# Designing a minibinder for protein-L-isoaspartate O-methyltransferase

The target is protein-L-isoaspartate O-methyltransferase from Bacteroidota.

Target sequence: MNDDIEQREARLKVIERIAKKNDFRADVMAAMEAVERHKFIAEHQQEKAYRDKPLPIDAGQTISQITTVAAQTNLLDLQKGQKVLEIGTGSGYQTAILLELGYEVYSMERIEKLHLLARENLNKTGYDKAVLVYGDGFEGLPQYAPYDGILITCAAPEIPEKLKEQLAIGGRMVVPVGVYLQKMTVVERISKDDYHTSFEGHYHFVPMLKGKISDI

Starting binder: MSGMTVAEFIKYLEDSEASKYELAEEAVEYLKNTDASPKDAYKLLLFLAENGIIGENFTEEQYLQ

Backbone model:
């Protein structure tokens, strides 16, 4: 048998375990089963692809834990055809999940090497419909605003005000907020000037350039 | 928590009756007020993740270089 069959079996097994432990939407879990995560991971790490763990990628960045990807996607609470802005394209894995769900995807990456890596990974896997932008994600993409969802996959020290303004009314932003540990934060735009904020657990996202946890 | 080593703080967390949310908030205060080495900080973060107190999005290589 080839590696794709073994990888598929491992993927379905880990997604089944995650689905049993969590109350995530069925369409999110189906997208997690469909997207071949191992194709977004370096060849020397293929054996680790379906451990429910984050893995390193280039430029000191990370492909998120599988459960974290499912949780953030579930919190967006979008329907097929809705518009989403992703901040932190990374390897392109989260981008592919959003595309598999049928969303209109815009994704930003500030690290050129990762922007190019994500473009390559997404093209090779057939998830090539996202608008990929190299730039400062905390400025957003106002020219395509508003967004029904905004997903931030890196730690923010505070809720990004510029991105909040780019939400559609009824839209949701999912962002890990905090310096030392992050609270997964959901910001809903209720009306032009009213927002509702809620918290969905604690996380740690490792800063790339800091040597000590207290420096984050 | 002032003056606790990471090992002592982990023991304190293990013995606590507090909720996971409260334990995470105590860990924030500990990390804020403690100049822990990268190795010791990683041990605490790993303990928190293994016990379901936090979600994990860090790797040993990135932290312990």
């Amino acid at each position: 048998m080839n590696d794709d069959i073994e990888q598929r079996e491992a993927r379905l097994k880990v997604i089944e375990r995650i689905a049993k432990k969590n109350d995530f939407r069925a369409d999110v879990m189906a997208a997690m089963e469909a997207v071949e995560r191992h194709k977004f991971i370096a060849e020397h790490q293929q054996e680790k692809a379906y451990r429910d763990k984050p893995l390193p990628i280039d430029a000191g960045q990370t492909i998120s834990q599988i459960t974290t990807v499912a949780a953030q996607t579930n919190l967006l609470d979008l329907q097929k055809g809705q518009k989403v802005l992703e901040i932190g394209t990374g390897s392109g894995y989260q981008t592919a999940i959003l595309l598999e769900l049928g969303y209109e995807v815009y994704s930003m990456e500030r690290i050129e090497k990762l922007h190019l890596l994500a473009r390559e990974n997404l093209n090779k896997t057939g998830y090539d419909k996202a608008v990929l932008v190299y730039g400062d994600g905390f400025e957003g993409l106002p020219q395509y605003a508003p967004y029904d969802g905004i997903l931030i996959t890196c730690a923010a020290p505070e809720i990004p005000e510029k991105l909040k303004e780019q939400l559609a009314i009824g839209g949701r932003m999912v962002v890990p907020v905090g310096v030392y540990l992050q609270k997964m934060t959901v910001v809903e735009r209720i009306s032009k000037d009213d927002y509702h904020t809620s918290f969905e657990g604690h996380y740690h996202f490792v800063p790339m350039l800091k040597g000590k946890i207290s420096d984050i | 928590m002032s003056g606790m080593t990471v090992a002592e703080f982990i023991k304190y967390l293990e013995d606590s009756e507090a909720s996971k949310y409260e334990l995470a908030e105590e860990a924030v205060e500990y990390l804020k007020n403690t100049d822990a080495s990268p190795k010791d900080a990683y041990k605490l973060l790993l303990f928190l993740a293994e016990n379901g107190i936090i979600g994990e999005n860090f790797t040993e290589e990135q932290y312990l270089q």

All structures and binding effects here are computed predictions, not experimental measurements.

## 1. E61D

Binder E61, in helix 4, only grazes target P56. Shortening it through E61D appears inconsequential for predicted binding. Aspartate keeps the charge and the marginal contact, which probably explains the tie. The starting binder remains the working design.

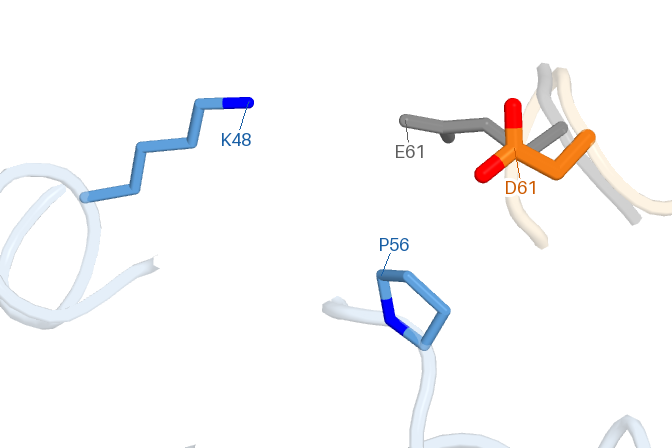
E61D near target K48 and P56, with the old side chain gray, the new one orange and target residues blue. The close-ups each come from a single predicted structure, whose polar contacts are dashed; the text goes by what most predictions agree on, which may be fewer bonds.

## 2. F58P

F58P replaces a binder loop residue that rests against target H204. The variant should bind about as well as the working design. Proline hardly reaches H204, and the pose shifts: binder L45 gains contact with target L181, while binder E56 loses its salt bridge to target K53. Gains and losses may cancel, and F58 stays.

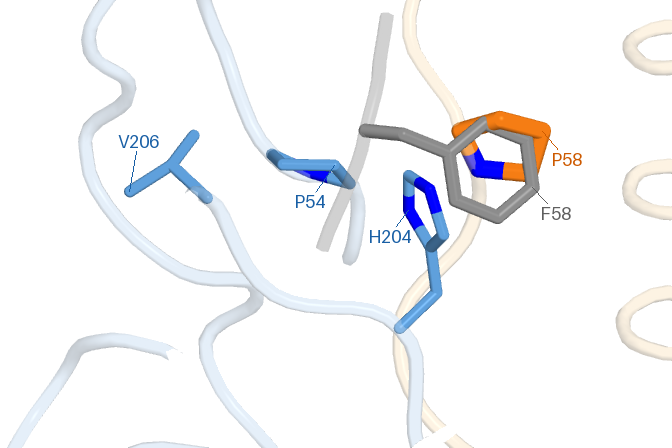
F58P beside target P54, H204 and V206.

## 3. E56Y

In the same loop, E56 forms that salt bridge, touches target P54 and hydrogen-bonds through its backbone to target Q65. With E56Y, predicted binding rises sharply.

Tyrosine gives up the salt bridge but lies against both P54 and Q65, and its backbone adds hydrogen bonds to the Q65 backbone and target T68. Next door, binder N57 gains hydrogen bonds to target T62 and the backbones of T153 and V206. The ring probably seats the loop better than a flexible, charged side chain does. E56Y is carried forward.

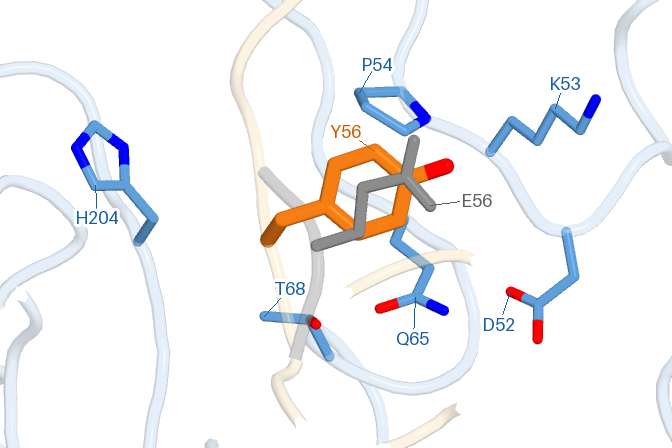
E56Y among target D52, K53, P54, Q65, T68 and H204.

## 4. E25M

E25M alters a helix 2 glutamate that forms a salt bridge with target K183 and both touches and hydrogen-bonds to target H202. Predicted affinity falls steeply. Methionine still touches H202 but makes neither polar interaction, suggesting that these strand residues need a charged or polar partner. E25 stays.

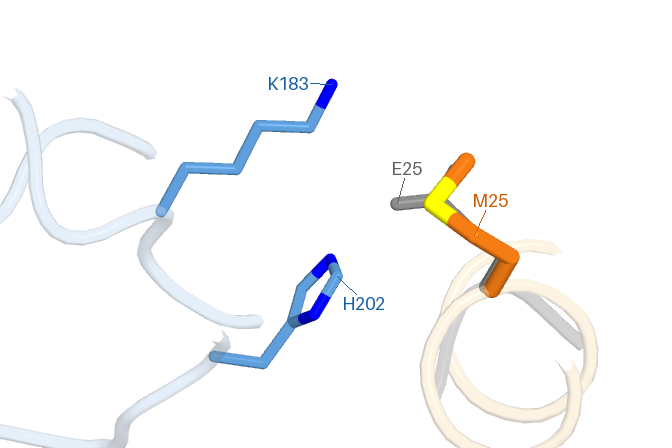
E25M beside target K183 and H202.

## 5. L31M

Further along helix 2, L31 contacts target Y180. The L31M variant gives a predicted affinity gain. Methionine reaches both Y180 and its neighbor L181, plausibly because a longer, unbranched chain adapts better to this hydrophobic loop. L31M joins the working design.

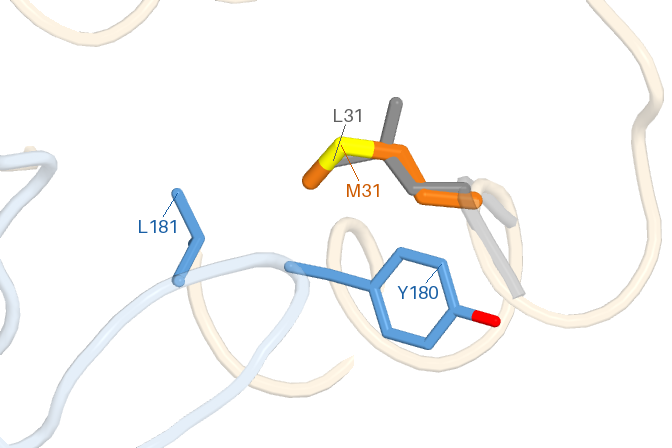
L31M beside target Y180 and L181.

## 6. V28N/E61V

In the working design, V28 of helix 2 touches target L181, and E61 touches target P56. V28N/E61V appears beneficial to binding in the model. Asparagine keeps the L181 contact and adds a hydrogen bond to its backbone, while V61 only brushes P56. The new bond may help, but the pair's effects cannot be separated. Both substitutions are kept.

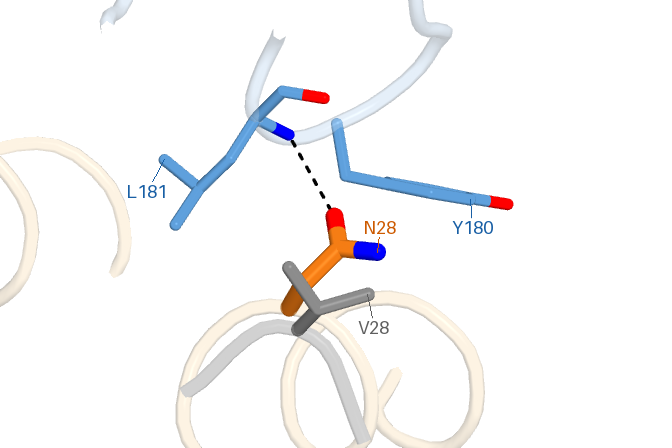
V28N beside target Y180 and L181.

## 7. F58P/T59S

This variant changes two binder loop residues: F58, against target H204, and T59, against target P54, L55 and P56. F58P/T59S should bind far less tightly than the working design.

Both replacements make only glancing contacts, and binder G55 and Y56 lose their backbone bonds to the backbones of target H204 and Q65, respectively. F58P alone was tolerated, but in an earlier background, so T59S cannot take all the blame. Trimming both side chains may leave the loop poorly supported. Neither is kept.

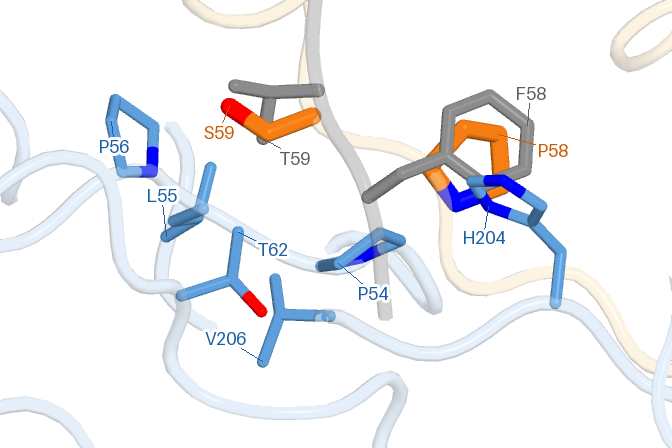
F58P/T59S among target P54, L55, P56, T62, H204 and V206.

## 8. N28E

Binder N28 touches target L181 and hydrogen-bonds to its backbone. With N28E, modelled binding holds steady. Glutamate keeps the contact without the hydrogen bond, so that bond seems dispensable, at least with an acidic replacement. N28 stays.

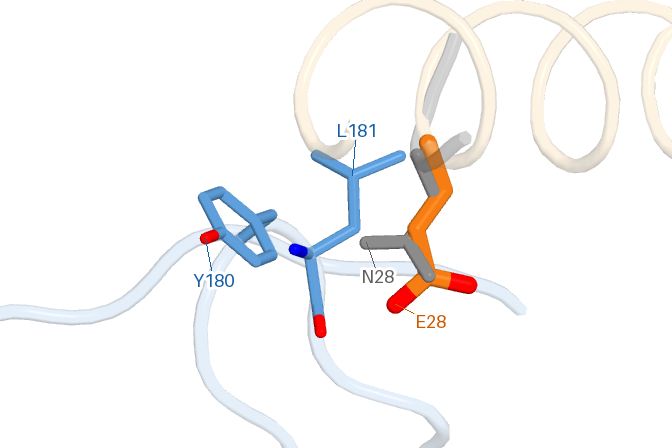
N28E beside target Y180 and L181.

## 9. K32S/L48V

K32S/L48V shortens K32 in helix 2, which leans on target Y180, and L48 in helix 3, which meets target L181. Predicted affinity falls sharply, and the model cannot place the binder reliably. Shorter side chains may lose their hold on this target loop, though either substitution could be responsible. Both are dropped.

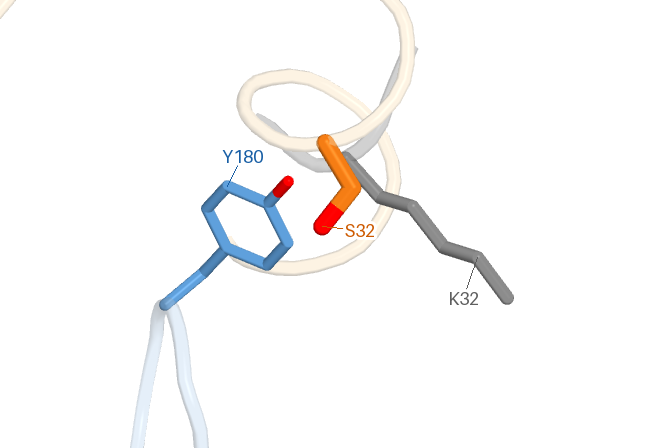
K32S near target Y180, with the variant laid onto the earlier design's pose.

## 10. I54H/F58V

In the binder loop, I54 nestles against target L181, H202 and Y203, while F58 meets target H204. I54H/F58V brings a large predicted loss, with no trustworthy pose from which to read contacts. A polar histidine may suit the largely hydrophobic site poorly, but valine's share of the loss is unknown. The working design is unchanged.

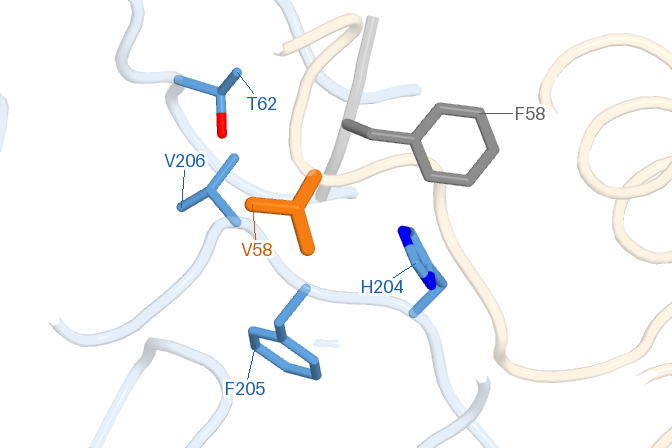
F58V near target T62, H204, F205 and V206, with the variant laid onto the earlier design's pose.

## 11. N28V/T59I

Here the substitutions fall on binder N28, hydrogen-bonded to target L181, and T59, which lies along target P54, L55 and P56. N28V/T59I appears strongly detrimental to predicted binding.

Valine loses the hydrogen bond, while isoleucine keeps threonine's partners. Elsewhere, binder L48, I54 and Q62 lose contact with target L181, Y203 and V206, respectively. The bulkier I59 might nudge the binder out of position, but neither substitution is isolated. Neither is kept.

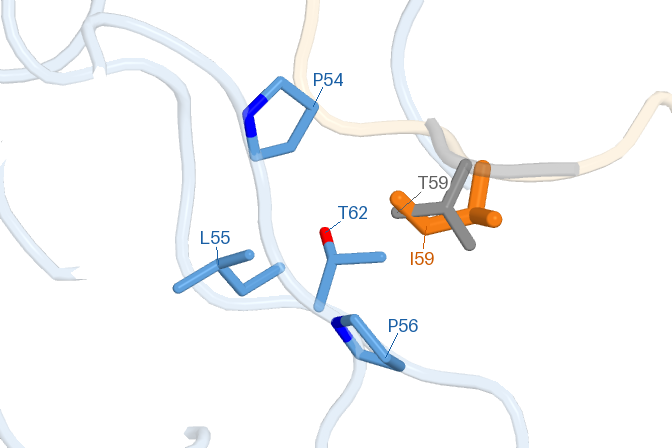
T59I beside target P54, L55, P56 and T62.

## 12. N28R

N28R again replaces the asparagine bonded to the backbone of target L181. This variant should bind less tightly than the working design. Arginine retains the contact, loses the hydrogen bond and brings positive charge close to target K183. Because glutamate lost the same bond without penalty, repulsion is the likelier cause. N28 stays.

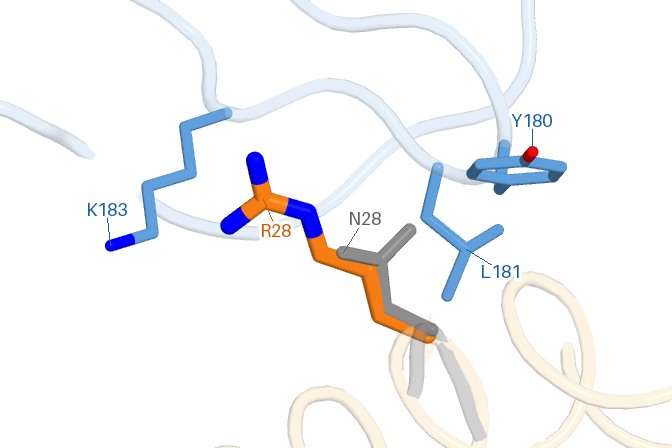
N28R near target Y180, L181 and K183.

## 13. Y56W

Binder Y56 lies against target P54 and Q65, with its backbone bonded to Q65 and T68. With Y56W, predicted binding is essentially unchanged. Tryptophan preserves these interactions and also reaches target K53, so the site seems to accept a larger ring without rewarding it. Y56 stays.

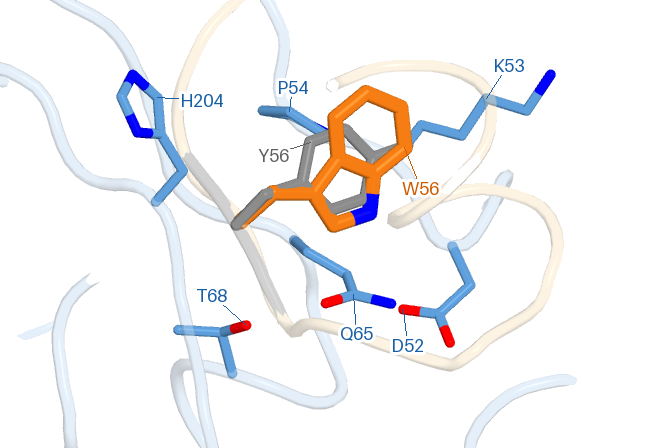
Y56W among target D52, K53, P54, Q65, T68 and H204.

## 14. L48I

L48I moves the branch point of the helix 3 side chain touching target L181. Predicted affinity drops steeply, and no dependable pose emerges. Branching next to the backbone may disturb the helix or its fit against L181. Valine branches there too, so L48V could have sufficed for the loss in variant 9. L48 stays.

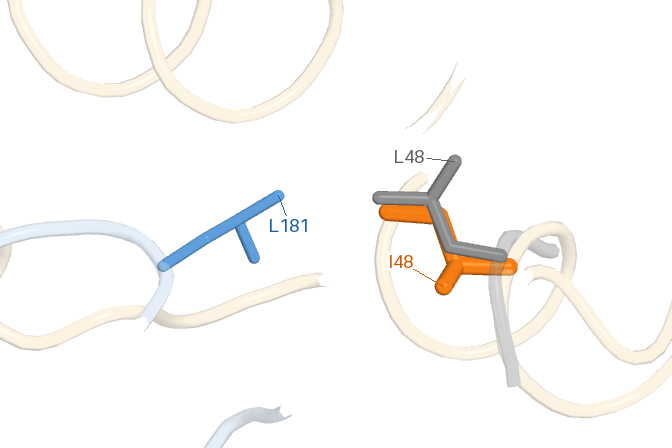
L48I near target L181, with the variant laid onto the earlier design's pose.

## 15. Y56F

Y56F removes the hydroxyl from the binder ring lying against target P54 and Q65. The result is a predicted affinity loss. Phenylalanine keeps both contacts, but the backbone-to-backbone bond with Q65 disappears. Tyrosine and tryptophan are larger and each carry a polar group, which may help position the loop, although the contacts do not show how. Y56 stays.

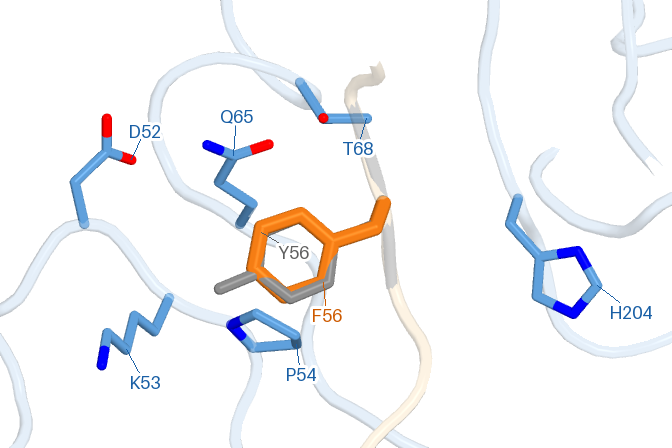
Y56F among target D52, K53, P54, Q65, T68 and H204.

## What this target wants from a binder

The best design is variant 6, carrying V28N/L31M/E56Y/E61V. It has a confidently modelled interface and is predicted to bind far better than the starting binder.

Final binder: MSGMTVAEFIKYLEDSEASKYELAEEANEYMKNTDASPKDAYKLLLFLAENGIIGYNFTEVQYLQ

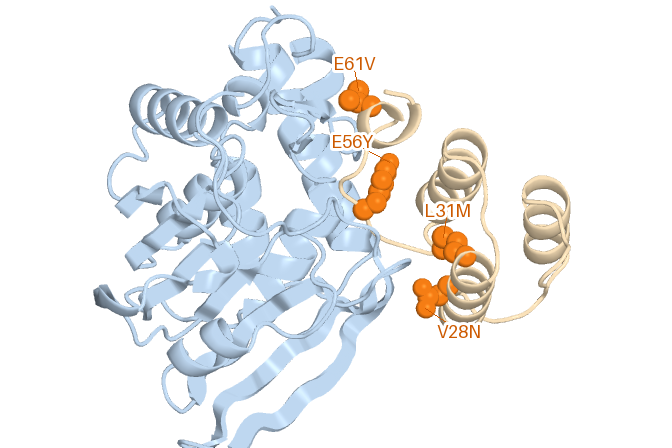
The final complex, with the target pale blue, the binder pale orange and side chains that differ from the start as orange spheres.

The predictions favor a well-seated binder loop from positions 54 to 59. Tyrosine or tryptophan at 56 suits target P54 and Q65, while binder G55 and N57 hydrogen-bond to the target backbone around H202 and H204. I54, F58 and T59 are best retained, although the evidence against replacing them comes only from paired substitutions.

On the binder's helices, the model prefers glutamate at 25, facing target K183 and H202, and methionine at 31 and leucine at 48 against the target's Y180–L181 loop. Position 28 accepts asparagine or glutamate, while position 61 makes little contact.

The predictions argue against losing the polar contacts at binder position 25, placing positive charge at 28, using phenylalanine or glutamate at 56, and introducing a β-branched side chain at 48.